Q: The target is a DUF4144 domain-containing protein from Thaumasiovibrio subtropicus: MIGTPQWPCILKLEGDDELLYLHDAQTFVDECKALMTTAGDRVIDSMGQSYSIDLNGEDTPILSPLKTVYTAYQLSQLIQAHEFSKAQVCLTKIQFAAVADAIAALAFSE

The starting nanobody, numbered sequentially along its chain: QVQLVESGGGLVQAGGSLRLSCAASGSIRIYYIIGWYRQAPGKQRELVAAIRGRGSTEYADSVKGRFTLSRDNAKNTVYLQMNSLKPEDTAVYYCNVERYDPYWGQGTQVTVSS

The two are predicted to dock like this:
Amino acid sequence: MIGTPQWPCILKLEGDDELLYLHDAQTFVDECKALMTTAGDRVIDSMGQSYSIDLNGEDTPILSPLKTVYTAYQLSQLIQAHEFSKAQVCLTKIQFAAVADAIAALAFSE
Amino acid sequence: QVQLVESGGGLVQAGGSLRLSCAASGSIRIYYIIGWYRQAPGKQRELVAAIRGRGSTEYADSVKGRFTLSRDNAKNTVYLQMNSLKPEDTAVYYCNVERYDPYWGQGTQVTVSS
Repeated sequence: MIGTPQWPCILKLEGDDELLYLHDAQTFVDECKALMTTAGDRVIDSMGQSYSIDLNGEDTPILSPLKTVYTAYQLSQLIQAHEFSKAQVCLTKIQFAAVADAIAALAFSE
Repeated sequence: QVQLVESGGGLVQAGGSLRLSCAASGSIRIYYIIGWYRQAPGKQRELVAAIRGRGSTEYADSVKGRFTLSRDNAKNTVYLQMNSLKPEDTAVYYCNVERYDPYWGQGTQVTVSS
């Protein structure tokens, strides 16, 4: 049941437009130790597969695949919202051809 | 970069209370450290209270039991409830968030008269 995500991923915090870039599994583990996560938070991998996060009382959080698979259009919408939240200005429509391209672009948004 | 705006400072009598607010321009859930510092004239800025990720809230010994740090992630706002205020609490209070680099608000003046 536990899937291995295709890295890099993004972390989508429930209720927030600002996304976090997850280069690899170690980055994900480090973020979970440093941040307070909620049940509605999601990891989305380079193939668009979404995951829930389960903190089981150990140091290693568990990613469980969900039914939702994000399209490049949906990721483009998330990236556009992210950029708006950081710039606080209206941006030109952002559109990526592939999920992996959208996630890679997030690495340069910092 | 995030912008932080403190409010709620002012003049208060010793033994009184104030609630400071810090409004962030973006998500506060992405920061590893969220807290309040203060600086009295001629002194160095000192920690008052901080939340570190999923860890407990840390307080300076001088404010333990009197001050309470809290946050409202939905409103991107950090609070400092200050009770039983003393003249030595007089300072400019700064909101702080940190992920890799620290970010600071402009500060809000708190003055406690005897």

A: All structures and binding effects discussed here are predicted by computer rather than measured.

Q: Could changing the binder's glycine 26 to alanine, in CDR1, give it a tighter hold on the target?

A: No, the predicted hold is looser. Neither version settles into a reliable position on the target, so contacts cannot explain why. The starting design remains the template, the best so far.

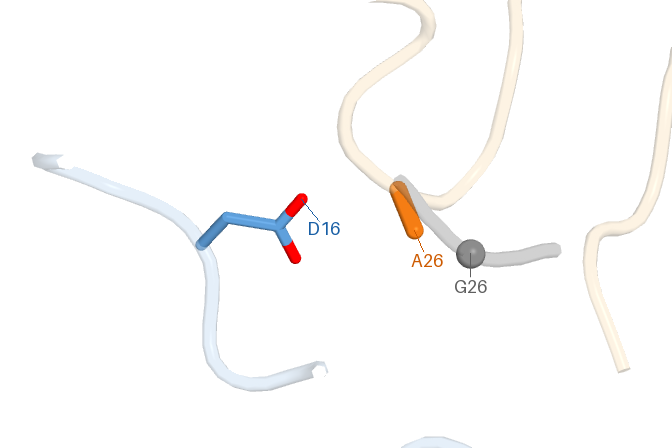
Glycine 26 to alanine near the target's Asp16, with the old side chain in gray, the new in orange and target residues in blue. Throughout, dashed lines are the polar contacts of just the one model drawn; the text counts only contacts that most of the models share.

Q: What happens to binding with glycine 53 to asparagine, in CDR2?

A: Predicted binding stays about level. The binder's placement is uncertain with either residue, and the template is unchanged.

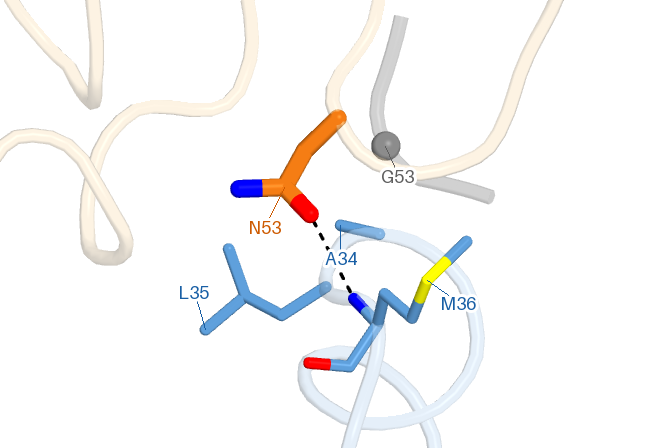
Glycine 53 to asparagine, with the target's Ala34, Leu35 and Met36.

Q: With isoleucine 30 to arginine in CDR1 and proline 102 to serine in CDR3, does the binder fare as well as before?

A: Yes, and even better by prediction. A credible complex emerges, with Arg30 lying against the target's Glu18 and forming salt bridges to it and Asp16. Ser102 makes no lasting contact. A positive charge plausibly suits this acidic loop, though neither substitution is tried alone. Both enter the template.

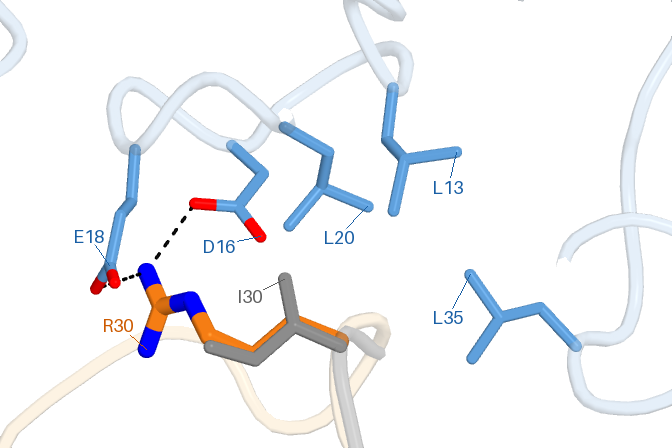
Isoleucine 30 to arginine, with the target's Leu13, Asp16, Glu18, Leu20 and Leu35.

Q: Assess whether arginine 99 to glutamine, in CDR3, damages binding.

A: It does; predicted binding suffers badly. Arg99 forms a salt bridge with Glu31 on a target helix. Glutamine is polar but uncharged, and the binder no longer docks convincingly, which suggests the charge pair matters. Arg99 stays.

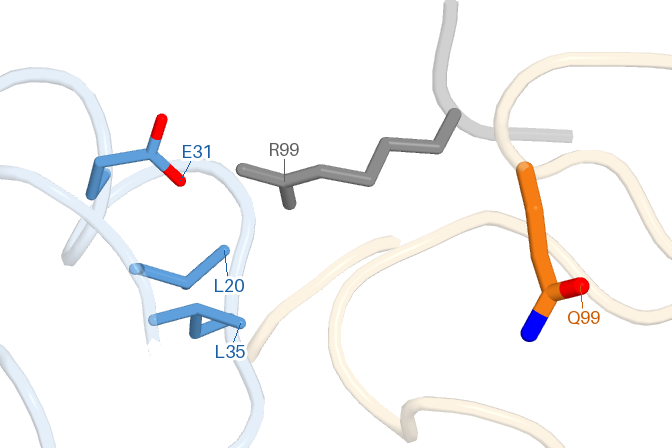
Arginine 99 to glutamine, with the target's Leu20, Glu31 and Leu35.

Q: True or false: tyrosine 32 to arginine, in CDR1, strengthens binding.

A: False; modelled binding gets weaker. Tyr32 hydrogen-bonds to the target's Glu31 and rests against Glu31, Ala34 and Leu35. Arginine could in principle pair with the glutamate, yet the placement becomes unreliable, perhaps because a flexible chain covers this partly hydrophobic patch less well than a ring. Tyr32 is kept.

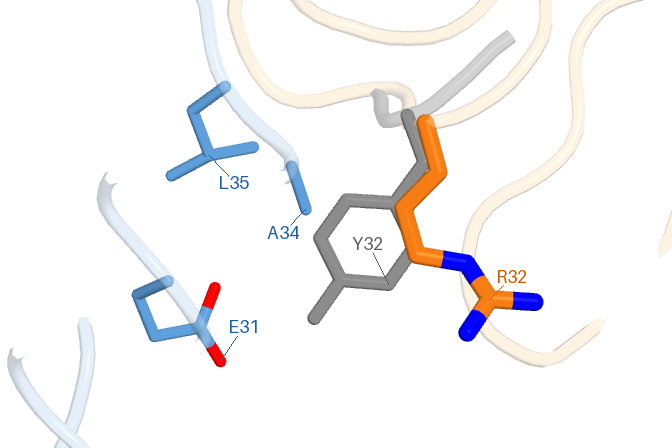
Tyrosine 32 to arginine, with the target's Glu31, Ala34 and Leu35.

Q: Is binding preserved with tyrosine 31 to asparagine in CDR1, plus arginine 99 to tyrosine?

A: No, it's greatly reduced in the prediction. In the template, Tyr31 only grazes the target's Leu35, while Arg99 pairs with Glu31. The variant has no dependable binding position. Losing the charge may be enough, as the glutamine trial suggests, but Asn31 could contribute. Both are dropped.

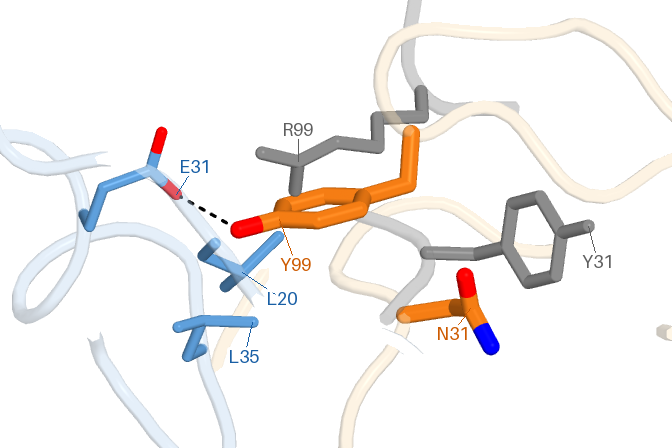
Tyrosine 31 to asparagine and arginine 99 to tyrosine, with the target's Leu20, Glu31 and Leu35.

Q: Could tyrosine 32 to phenylalanine, with glycine 55 to arginine in CDR2, tighten the hold?

A: No, the expected hold is far looser, with no trustworthy docking. Phenylalanine lacks the hydroxyl that likely supplies Tyr32's hydrogen bond to the target's Glu31. Arginine adds bulk where Gly55 just brushes the target's Met36. Either could be responsible, and neither is kept.

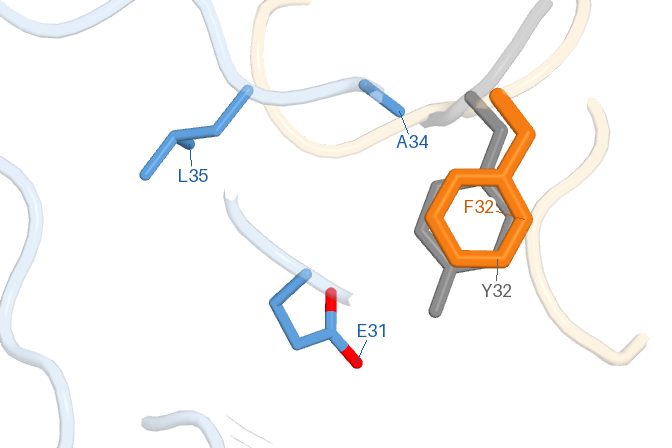
Tyrosine 32 to phenylalanine, with the target's Glu31, Ala34 and Leu35.

Q: What happens to binding when the binder carries arginine 99 to methionine?

A: Binding probably deteriorates sharply. Methionine is long and flexible like arginine but cannot form the salt bridge to the target's Glu31, and the modelled complex becomes doubtful. Length alone seems insufficient, so the template stands.

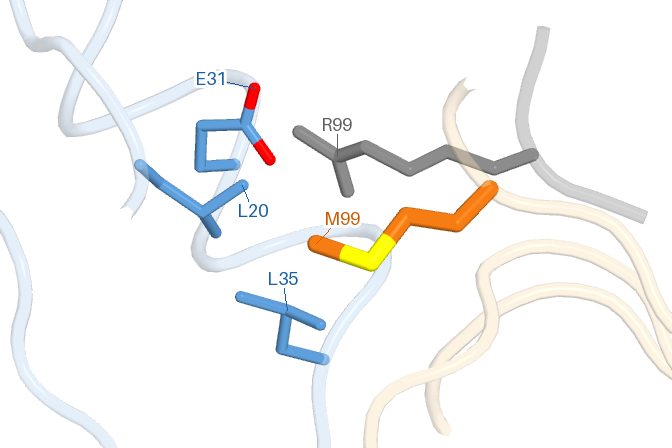
Arginine 99 to methionine, with the target's Leu20, Glu31 and Leu35.

Q: Does the serine 27 to glycine variant, in CDR1, hold on as well as before?

A: Yes, and it is predicted to do better. Ser27 sits against the target's Asp16 and hydrogen-bonds to it, whereas Gly27 only skims it. That lost contact doesn't explain the gain; glycine's backbone freedom may let the loop settle more comfortably. Gly27 joins the template.

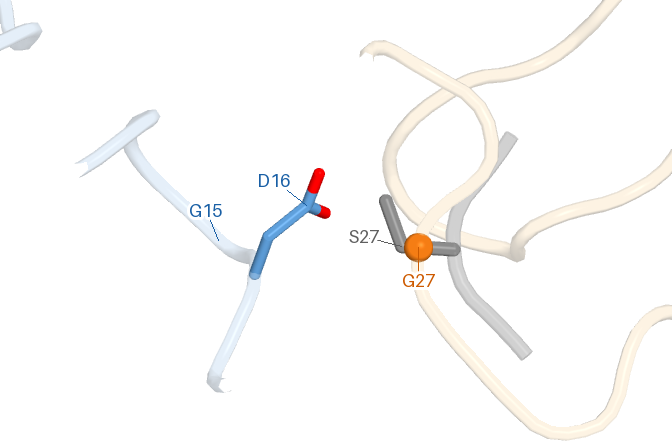
Serine 27 to glycine, with the target's Gly15 and Asp16.

Q: Assess whether tyrosine 31 to leucine, together with arginine 99 to lysine, damages binding.

A: It does; computed binding suffers heavily, and the binder's position becomes unclear. In this template, Tyr31 lightly touches the target's Leu35, and Arg99 leans on Leu20 while pairing with Glu31. Lysine keeps the charge but is shorter and lacks arginine's flat guanidinium group. Its effect cannot be separated from leucine's, and both are discarded.

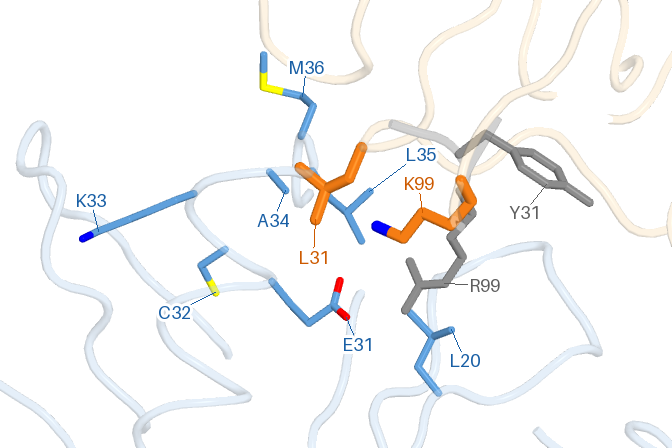
Tyrosine 31 to leucine and arginine 99 to lysine, laid onto the template's pose, with the target's Leu20 and Glu31 through Met36.

Q: True or false: glycine 26 to alanine strengthens binding in the current template.

A: False; predicted binding gets weaker again. Neither residue keeps contact with the target, so the cause may lie within the binder, where glycine permits backbone angles that alanine disfavors. Gly26 stays.

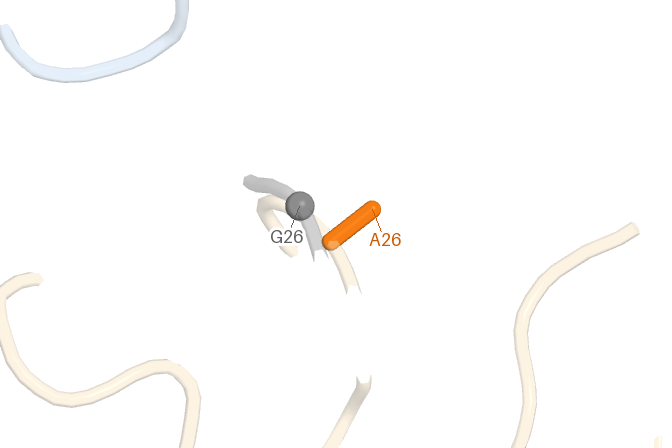
Glycine 26 to alanine, with no target residue close enough to draw.

Q: Is binding preserved if this template takes glycine 53 to asparagine?

A: Preserved and improved, in the model. Gly53 makes only glancing contact with the target's Ala34 and Met36. Asn53 nestles against Leu35 and hydrogen-bonds to the Met36 backbone. Elsewhere, the binder's Arg54 comes to rest on Ala34, and its Arg30 gains a salt bridge to Glu110. This substitution made little difference at the start, perhaps because it needs an already positioned loop. It is carried forward.

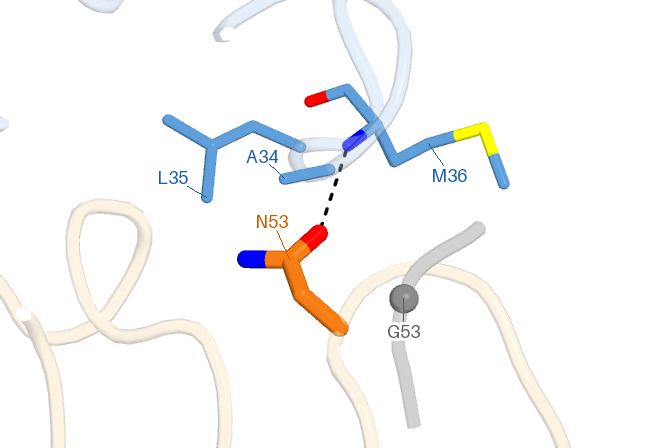
Glycine 53 to asparagine, with the target's Ala34, Leu35 and Met36.

Q: Could arginine 52 to lysine in CDR2, with aspartate 101 to glycine in CDR3, give a tighter hold?

A: No, a much looser hold is predicted, with no settled placement. Neither original residue touches the target consistently, so contacts offer no explanation. One or both may support the shape of the binder's loops. The template keeps them.

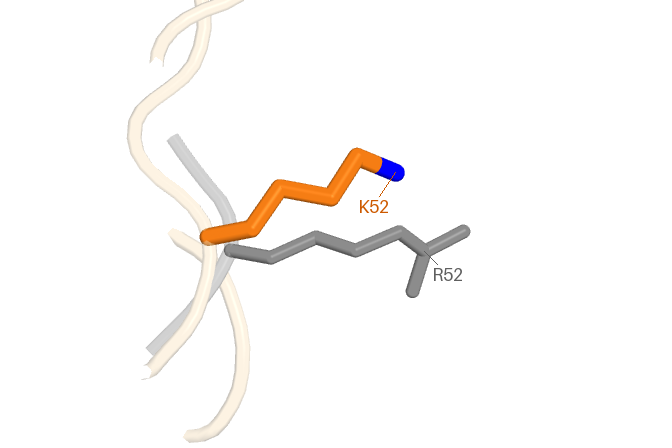
Arginine 52 to lysine, laid onto the template's pose, with no target residue close enough to draw.

Q: What happens to binding with glutamate 98 to lysine and tyrosine 100 to arginine, both in CDR3?

A: Binding probably improves. Position 98 has no persistent target contact before or after. Tyr100 brushes the target's Glu31 and Glu110, and Arg100 brushes only Glu110. The binder even loses Ser25's backbone hydrogen bond to the target's Gln88 and Arg30's salt bridge to Glu110. Contacts don't account for the gain, but a more positive loop may suit this acidic surface. Both substitutions enter the template.

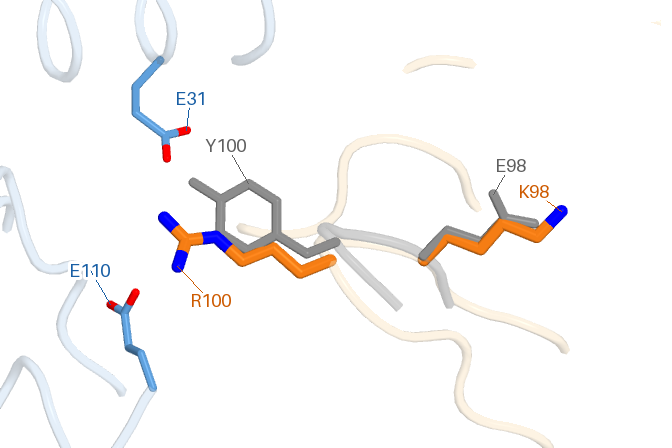
Glutamate 98 to lysine and tyrosine 100 to arginine, with the target's Glu31 and Glu110.

Q: With tyrosine 31 to leucine alone, does the binder still hold on as well?

A: No, it is predicted to hold far less well, and its docking becomes unreliable. Tyr31's faint contact with the target's Leu35 hardly explains that; the ring may instead brace CDR1. Leucine could therefore also account for the earlier loss alongside Lys99. Tyr31 remains.

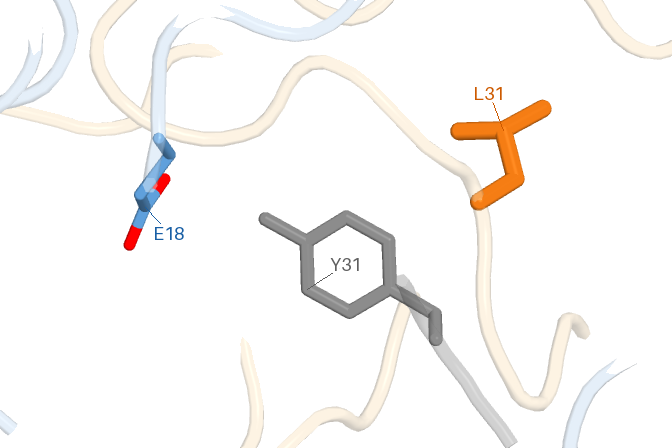
Tyrosine 31 to leucine, laid onto the template's pose, with the target's Glu18.

Q: Assess whether asparagine 53 to glycine, plus arginine 54 to threonine in CDR2, damages binding.

A: It does; expected binding suffers severely, leaving no convincing complex. Glycine gives up Asn53's contacts with the target's Leu35 and Met36. Arg54 stretches along the target's Ala34, Leu35 and Met36, hydrogen-bonds to the Cys32 backbone and forms a salt bridge with Asp59. Threonine has neither that reach nor the charge. Earlier templates dock with Gly53, which points toward Arg54 without isolating it. Both substitutions are rejected.

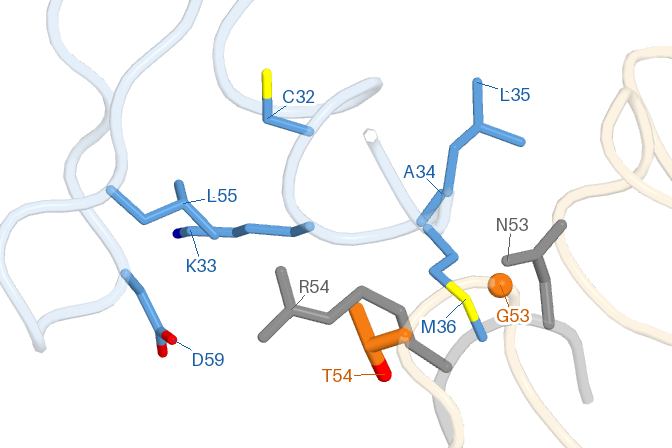
Asparagine 53 to glycine and arginine 54 to threonine, with the target's Cys32 through Met36, Leu55 and Asp59.

Q: True or false: arginine 54 to isoleucine, with arginine 99 to tyrosine, strengthens binding.

A: False; predicted binding gets much weaker, and the placement is uncertain. Both newcomers could touch hydrophobic surface, but neither can replace the salt bridges, from Arg54 to the target's Asp59 and from Arg99 to its Glu31. Their separate effects are unknown. The arginines stay.

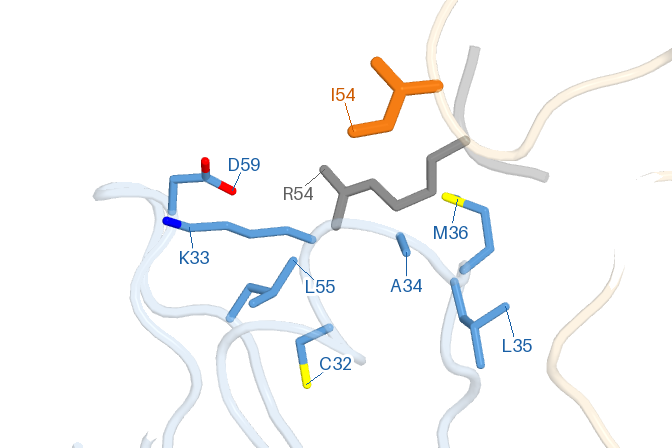
Arginine 54 to isoleucine, laid onto the template's pose, with the target's Cys32 through Met36, Leu55 and Asp59.

Q: Is binding preserved in the arginine 30 to tyrosine variant?

A: No, modelled binding is greatly reduced, with no clear docking position. Arg30 lies against the target's Glu18 and Leu20, and engages Glu18 through both a salt bridge and a hydrogen bond to its backbone. Tyrosine offers bulk without charge, which supports the idea that this site favors a positive residue. The template is unchanged.

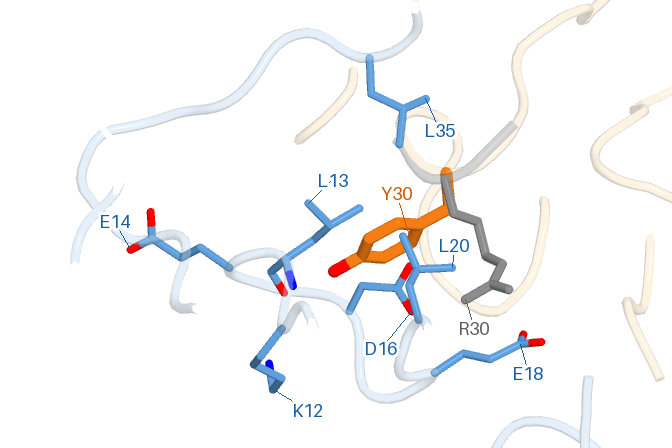
Arginine 30 to tyrosine, laid onto the template's pose, with target residues including Asp16, Glu18 and Leu20.

Q: Which design comes out best overall?

A: The template carrying Gly27, Arg30, Asn53, Lys98, Arg100 and Ser102. It is predicted to bind far better than the start, though its interface is modelled with only moderate confidence.

Its sequence is: QVQLVESGGGLVQAGGSLRLSCAASGGIRRYYIIGWYRQAPGKQRELVAAIRNRGSTEYADSVKGRFTLSRDNAKNTVYLQMNSLKPEDTAVYYCNVKRRDSYWGQGTQVTVSS

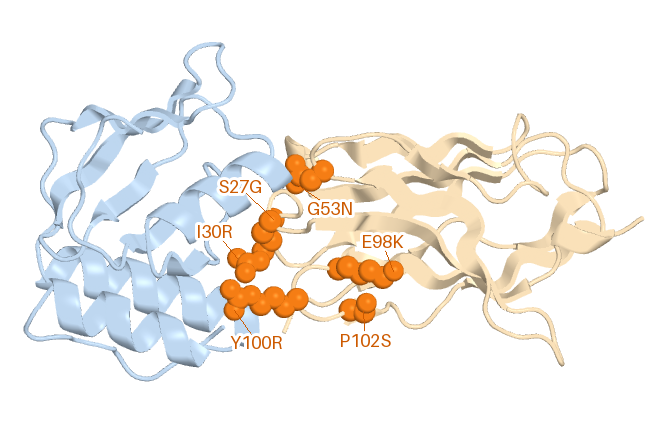
The whole final complex, with the target in pale blue, the binder in pale orange and side chains that differ from the start as orange spheres.

Q: What does this target want from a binder?

A: The predictions favor arginines that pair with the target's acidic residues while lying along its hydrophobic ones: Arg30 at Glu18 and Leu20, Arg99 at Glu31 and Leu20, and Arg54 at Asp59 and Ala34 through Met36. The binder's Arg29, never varied, follows the same pattern at Asp41 and Leu13, and hydrogen-bonds to the Glu14 and Met36 backbones.

Around the target's Leu35, they favor side chains that combine close fit with hydrogen bonding: Tyr32 bonding to Glu31, and Asn53 to the Met36 backbone. They also favor glycines at binder positions 26 and 27, Tyr31, and the positive pair at 98 and 100, although these barely meet the target, if at all.

The changes to avoid, by these predictions, are neutral replacements for the salt-bridging arginines, arginine at position 32, and assuming that a residue with little target contact is free to change.